# Design review: a minibinder against a bacterial GFA family protein

Target, a GFA family protein from bacteria: MILGSCLCGLVKYQSDMLVGPIIFCHCSFCRKSSSSSFSSNSIVDKDTFKVVEGEEYIQTYESSPGKVRHFCSNCHTQLFHSKEGVDKITLKLGTVDTITQDISGLEKFHINCESDRVLTQYENLPKYELGKK

Starting binder: GNEERIEKIVKFIGKPEYADIVLYHFVWLIHDMAKNKDEKLFDRIVELLREAKNKYVYREARQHAEEYLSYDYIDKELNEKMIKEIDKLIEELN

Co-folded model of the target and the binder:
């Protein structure tokens, strides 16, 4: 089971499970629409995806032909995108609140790395559980 | 429309720091050209791509153009011709 929401909590969704790889996309469309060095994505079947609260607060933007991004109109969190003619929903994984599926077996990879603008090499970087002191 | 997108491209074309903006409008122009079988727009896009002279814009636009081949309303022949023109431009920069 997957539960997710926008930052302000007005929009909430649910789905059954991730059915595709975990993909970190560095293309400019993903970077700009997520205000991040890359977007973190995975796929659910459209049949299992449901906006359970706040559907009236969802606004859309067609960022490239056939690809529609869905945002909370109040806090501007991008929750997912859909693609014309595709039976899948791409979840923005930063919006996931709960996932009960064991995802350790899912393939994970980066795409469009030549489009990266912030050298996002994460290997061997210091990690702090809280803010750096 | 298309004329507004061309104006945006021309405005930023000589400024590599704005290549993402230029790319965004090329992505839509290429789609509309292939959707509408617009050969005049085709020639204009090739001219603008050559003027942009930017390998990042070429490679990214090519990837989007490849994606359009999966759309049943796209003129595949004209779209493939655009991909070939982009490939020529990439080779010219090598």

Every structure here, and every gain, loss or tie in binding, was computed rather than measured.

## Round 1: H31M

H31M, in binder helix 2, left predicted binding essentially unchanged. Histidine and methionine both rested against target P65, so that contact did not require the imidazole ring. Binder Y73 also picked up a hydrogen bond to target E84, without evident benefit. The starting design remained the parent, the best design so far and the basis for the next replacement.

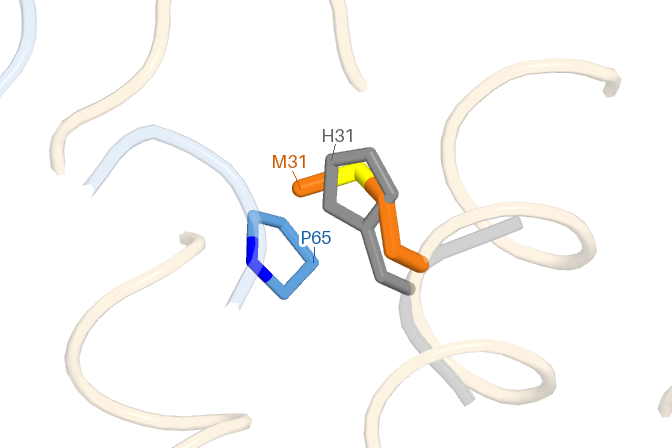
H31M beside target P65, with the old side chain in gray, the new one in orange and the target in blue. Throughout, dashed lines are the polar contacts of just the one model drawn; only those that persist from model to model count as bonds in the text.

## Round 2: Y24T/W28T

Y24T/W28T, both in helix 2, made predicted binding far weaker. In the parent, Y24 lay against target F29 and hydrogen-bonded to target Y61, while W28 covered the target stretch from E62 to P65 and bonded to the backbone of S63. The variant could not be placed reliably on the target. Threonine was probably too short to stand in for these aromatic rings, though neither replacement was tried alone. Both were discarded.

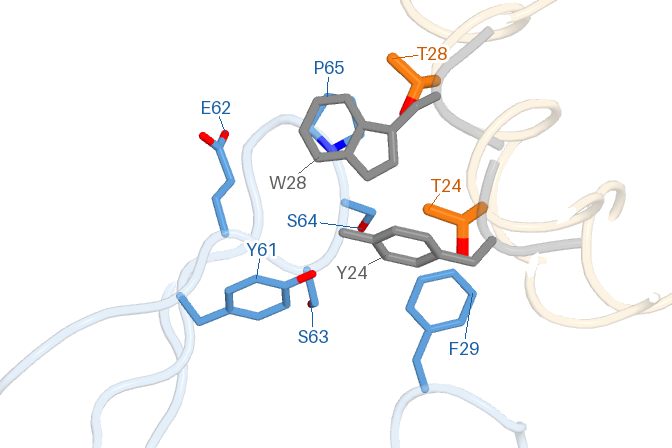
Y24T/W28T with target F29, Y61 and E62 through P65.

## Round 3: E60Q

E60Q, in helix 4, came out ahead in the prediction. The glutamate had hydrogen-bonded to target S115 but held its negative charge close to target E114. Glutamine kept the bond to S115 and added one to E114. The likely explanation was that a neutral amide of similar size turned a repulsion into a favorable contact. Binder E67 lost its packing against target K83, but the variant still became the parent.

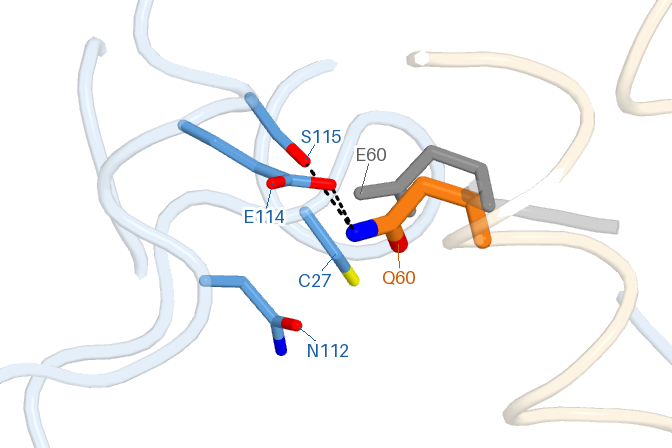
E60Q with target C27, N112, E114 and S115.

## Round 4: W28M/Q63L

W28M/Q63L was expected to reduce affinity sharply. Binder W28 had lain across target E62, S64 and P65, and binder Q63, in helix 4, had hydrogen-bonded to target N112. No dependable bound arrangement emerged for the variant, so its contacts could not be read. Methionine lacks the flat face of an indole and leucine has no side-chain group for hydrogen bonding, so either could have contributed. The parent was kept.

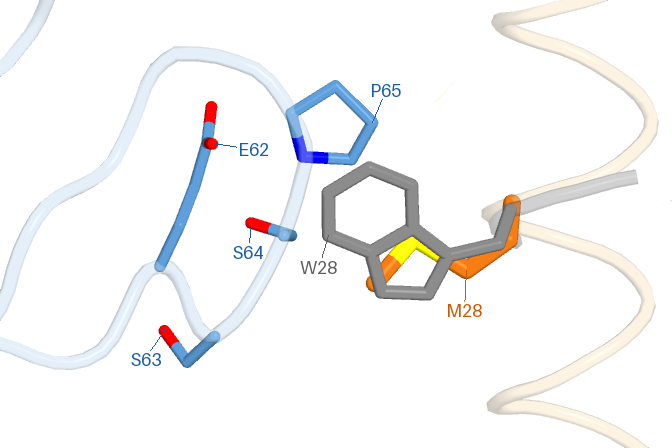
W28M with target E62, S63, S64 and P65.

## Round 5: V27I/Q60E

Predicted binding was weaker with V27I/Q60E, and the pair was dropped. At binder position 27, in helix 2, isoleucine still met target F29 but touched S64 in place of P65. Glutamate at binder position 60 retained the hydrogen bond to target S115 and lost the one to E114. Undoing round 3 could account for the decline, which left the effect of isoleucine uncertain.

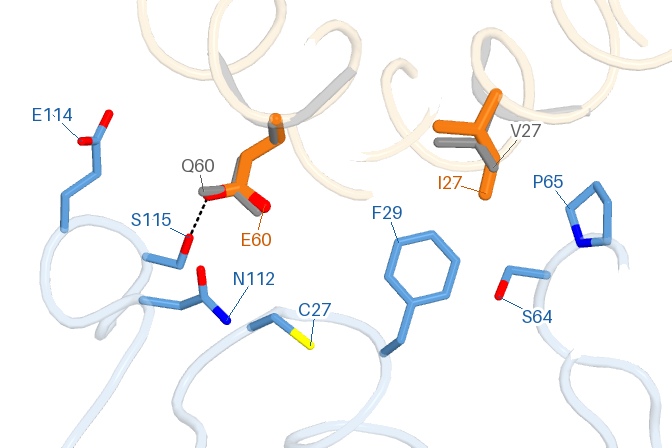
V27I/Q60E among target residues including F29, S64, P65, E114 and S115.

## Round 6: D20K/Y56R

D20K/Y56R fell far behind the parent in the prediction. Binder D20, in helix 2, had formed salt bridges with target R31 and R117 and touched S28 and K32. Binder Y56, in helix 4, had leaned on target S115. The variant had no trustworthy placement, plausibly because both replacements brought positive charge toward an already basic patch of the target. Neither was retained.

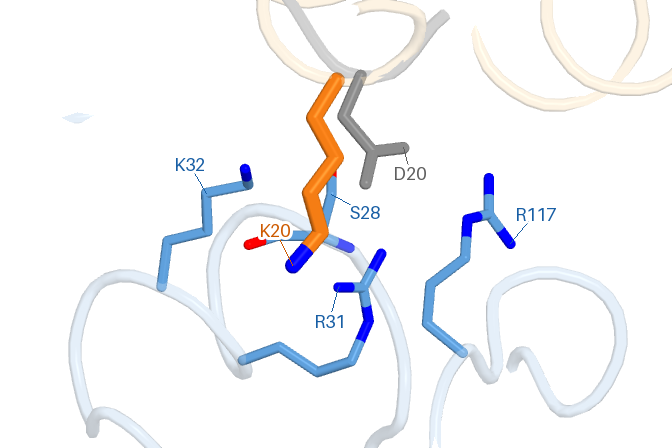
D20K with target S28, R31, K32 and R117, the variant superimposed on the parent's pose.

## Round 7: Y71W/N79G

Y71W/N79G was expected to enhance affinity, and it became the parent. In helix 4, Y71 had touched target P65 and hydrogen-bonded to its backbone. The larger tryptophan instead spread over target G66, K83, E84 and V86 and bonded to the backbone of E84. Binder position 79, in helix 5, made no lasting target contact before or after, so tryptophan was the likelier source of the gain, although this round did not separate them.

Elsewhere, binder W28 gained contact with target S63, binder E67 formed a salt bridge with target K67, and binder Y68 hydrogen-bonded to target S64. The bond from binder Q63 to target N112 was lost.

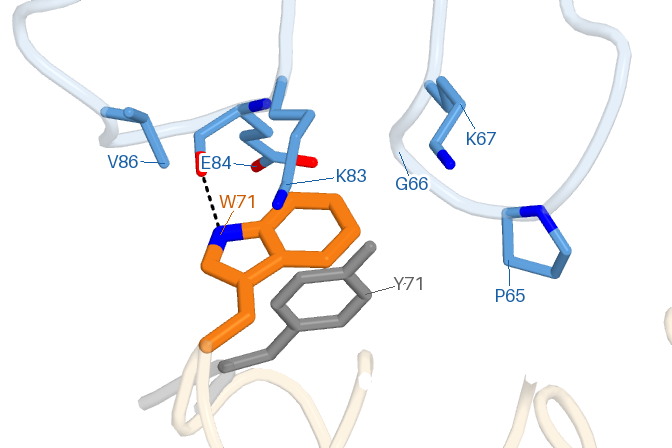
Y71W with target P65, G66, K67, K83, E84 and V86, the old binder superimposed on the new pose.

## Round 8: D20T/H64D

With D20T/H64D, predicted binding was much weaker, and the parent stood. Threonine hydrogen-bonded to target S28 and touched F29 and K32, but could not preserve the aspartate's salt bridges to R31 and R117. In helix 4, H64 had rested on target F29, whereas aspartate only grazed target K67. Binder V27 also lost target F29, and binder W28 lost target S63. New contacts from binder L23, Y56 and Q63 did not compensate. The lost charge pairing and the rearranged packing were both plausible causes.

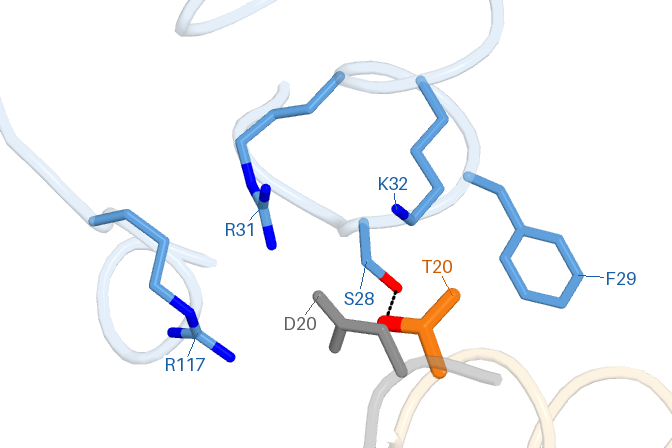
D20T with target S28, F29, R31, K32 and R117.

## Round 9: V27I/R59Q

V27I/R59Q came out behind in the prediction and was set aside. Glutamine at position 59, in helix 4, still touched target E114 but lacked the charge for arginine's salt bridge. Isoleucine met target F29 as valine had, while the neighboring binder W28 lost its packing and hydrogen bond at target S63. Either the missing salt bridge or the added bulk beside the tryptophan could have been responsible.

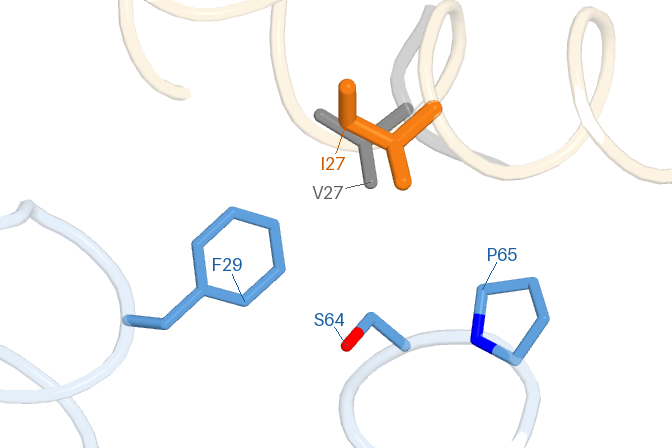
V27I with target F29, S64 and P65.

## Round 10: W28F/Q60E

W28F/Q60E was expected to reduce affinity greatly, so it was not adopted. Phenylalanine still covered target S63 through P65, but it no longer reached E62 and had no ring NH to offer the S63 backbone. Binder position 60 again lost its bond to target E114, and binder Y68 lost its bond to target S64. The drop was steeper than in round 5, which also included Q60E. That suggested a cost from W28F, although the parents differed.

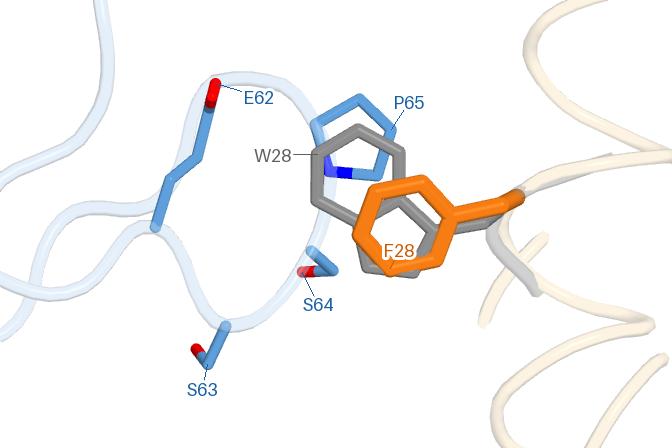
W28F with target E62 through P65.

## Round 11: Y24H/W71Y

The prediction put Y24H/W71Y far behind, leaving the parent in place. Histidine stayed against target F29 but lost the hydrogen bond to Y61, perhaps for lack of reach. Tyrosine at binder position 71 returned to the backbone of target P65 and gave up the tryptophan's contacts with G66, K83, E84 and V86. Binder W28 also lost target S63, and binder E67 lost its salt bridge with target K67. Both smaller rings may have contributed.

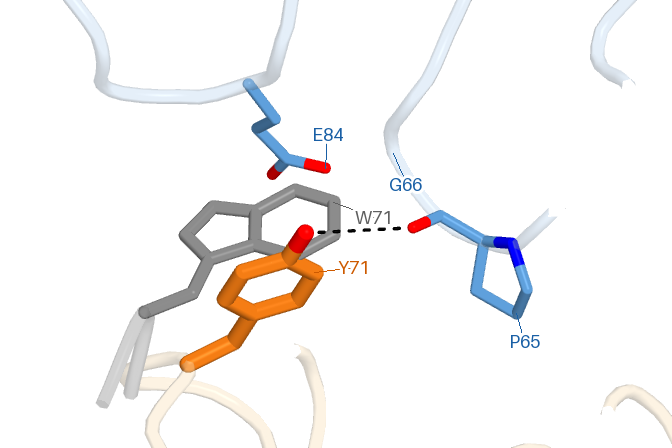
W71Y with target P65, G66 and E84, the old binder overlaid on the new pose.

## Round 12: D20Y/V27L

D20Y/V27L gave much weaker predicted binding and was rejected. Tyrosine lay against target S28 and K32, but the salt bridges to R31 and R117 were gone. Leucine preserved the contact with target F29, while binder W28 lost target S63 and binder Y56 lost target S115. As in round 8, neutral packing appeared a poor substitute for the charge at binder position 20, though leucine may have added to the loss.

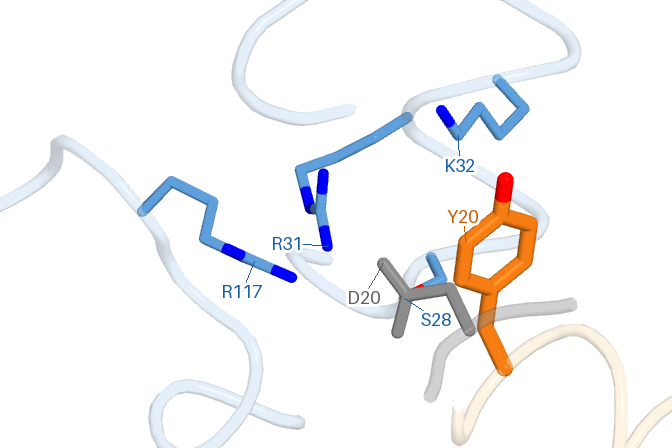
D20Y with target S28, R31, K32 and R117.

## Round 13: H31M

H31M, tried on the current parent, strengthened predicted binding and was carried forward. Methionine sat against target P65 just as histidine had, so the contacts did not explain the gain. The same replacement had made no clear difference in round 1, before E60Q and Y71W/N79G were present. Its value therefore seemed to depend on the surrounding design.

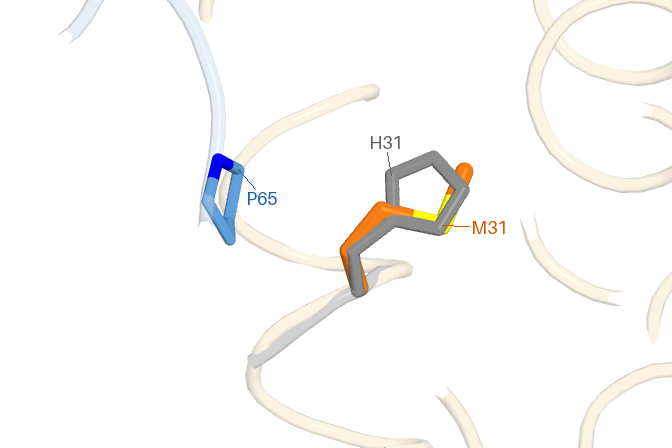
H31M beside target P65.

## Round 14: E67V

E67V, in helix 4, was expected to reduce affinity by a wide margin. The binder's glutamate had formed salt bridges with target K67 and K83, whereas the short, nonpolar valine made no consistent contact with the target. As a lone replacement, it gave direct support for the inference that these lysines favored an acidic partner. The parent kept its glutamate.

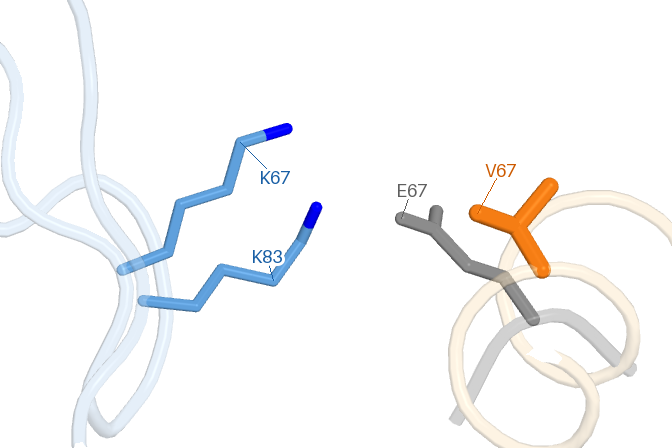
Binder E67V with target K67 and K83.

## Round 15: W28F/Y68F

Predicted binding was far weaker for W28F/Y68F, and neither replacement was kept. Binder F28 again lost target E62 and the bond to the S63 backbone. In helix 4, Y68 had touched target P65 and hydrogen-bonded to S64 and the P65 backbone. Without the hydroxyl, phenylalanine only brushed S64. Both positions remained aromatic, which suggested that this stretch of the target favored hydrogen-bonding groups as well as rings.

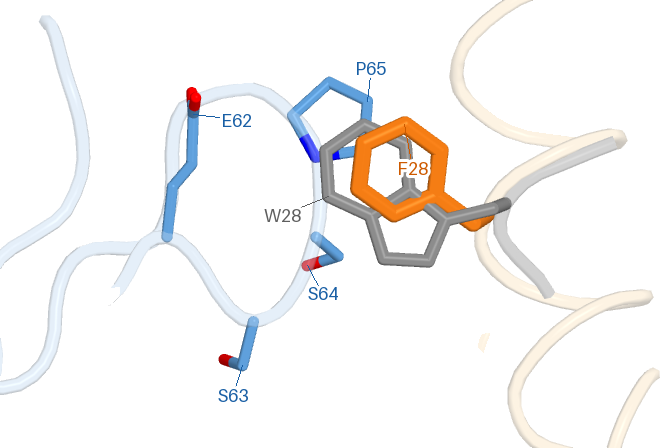
W28F beside target E62, S63, S64 and P65.

## Round 16: E92K

E92K, in helix 5, came out about level with the parent in the prediction. Neither glutamate nor lysine made a persistent target contact, which probably explained why reversing the charge mattered so little here. The parent was unchanged.

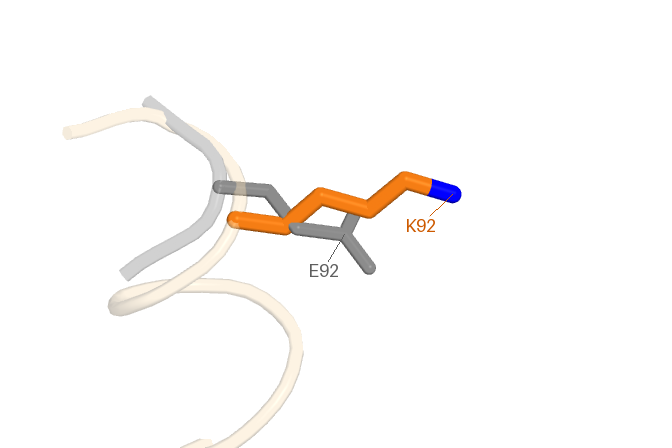
E92K, with no target residue near enough to be drawn.

## Round 17: M31R/W71Y

M31R/W71Y landed far behind in the prediction and was discarded. Arginine still touched target P65, as methionine had. Tyrosine settled on target P65 and G66 and bonded to the P65 backbone, abandoning K67, K83, E84 and V86. Binder E67 lost its salt bridge to target K67, and binder Y68 lost its hydrogen bonds to target S64 and P65. The resemblance to round 11 pointed toward W71Y, though a cost from arginine could not be excluded.

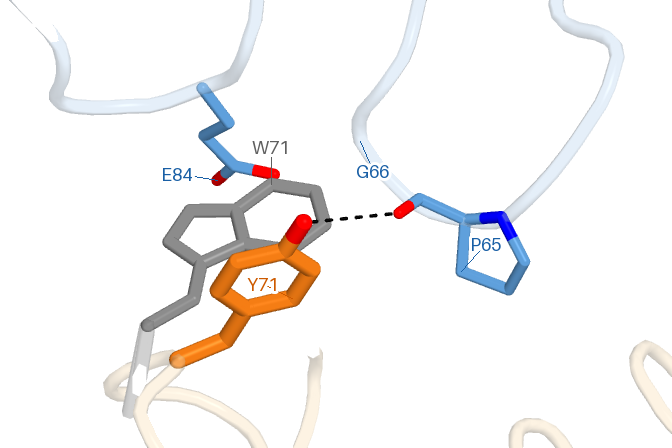
W71Y beside target P65, G66 and E84, with the old binder superimposed on the new pose.

## Round 18: Y56E/Q63N

Y56E/Q63N, both in helix 4, was expected to enhance affinity and became the parent. Where tyrosine had simply rested on target S115, glutamate hydrogen-bonded to it and formed a salt bridge with R117. Asparagine hydrogen-bonded to target N112, which glutamine had hardly touched in the parent. Binder R59 lost its packing on target E114 but kept the salt bridge. A further acid beside the basic patch and a better-placed amide were both reasonable explanations, and neither was isolated.

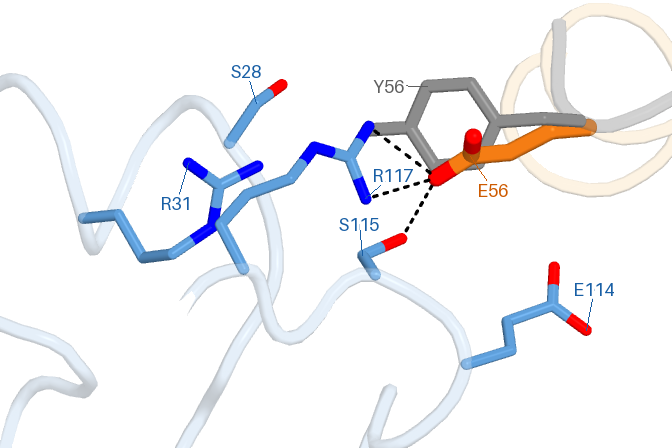
Y56E with target S28, R31, E114, S115 and R117.

## The final design: H31M/Y56E/E60Q/Q63N/Y71W/N79G

The design from round 18 was the best overall. Its predicted binding was far stronger than that of the start, and its interface was modelled with confidence.

Final binder: GNEERIEKIVKFIGKPEYADIVLYHFVWLIMDMAKNKDEKLFDRIVELLREAKNKEVYRQARNHAEEYLSWDYIDKELGEKMIKEIDKLIEELN

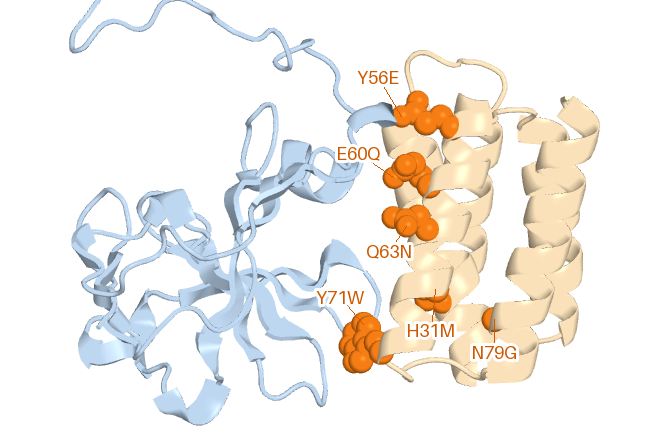
The whole final complex, with the target in pale blue, the binder in pale orange and the side chains that differ from the start as orange spheres.

## What the predictions favored

The predictions favored matching the target's charges patch by patch. Binder D20 paired with target R31, K32 and R117, binder E56 with target R117, and binder E67 with target K67 and K83. Near the acidic target E114, the preferred binder residues were the positive R59 and the neutral hydrogen-bond donor Q60. The evidence was cleanest for binder positions 60 and 67, each of which was changed alone. Binder N63 supplied an amide for target N112, although a bond from that position also appeared in several losing variants and was no guarantee of a gain.

Much of the remaining interface rested on aromatic side chains that could also hydrogen-bond. Binder Y24 served target F29 and Y61, binder W28 and Y68 served the target stretch around S64 and P65, and binder W71 reached the target surface around K83, E84 and V86. Binder V27 and H64 completed the packing around target F29, and methionine was preferred at binder position 31 once the earlier replacements were in place.

The predictions argued against removing the acids at binder positions 20 and 67, adding positive charge near target R31 and R117, or restoring an acid at binder position 60. They also disfavored variants with smaller side chains at binder positions 24, 28 or 71, a bulkier one at 27, or no hydroxyl at 68, though those replacements were only ever tried in pairs.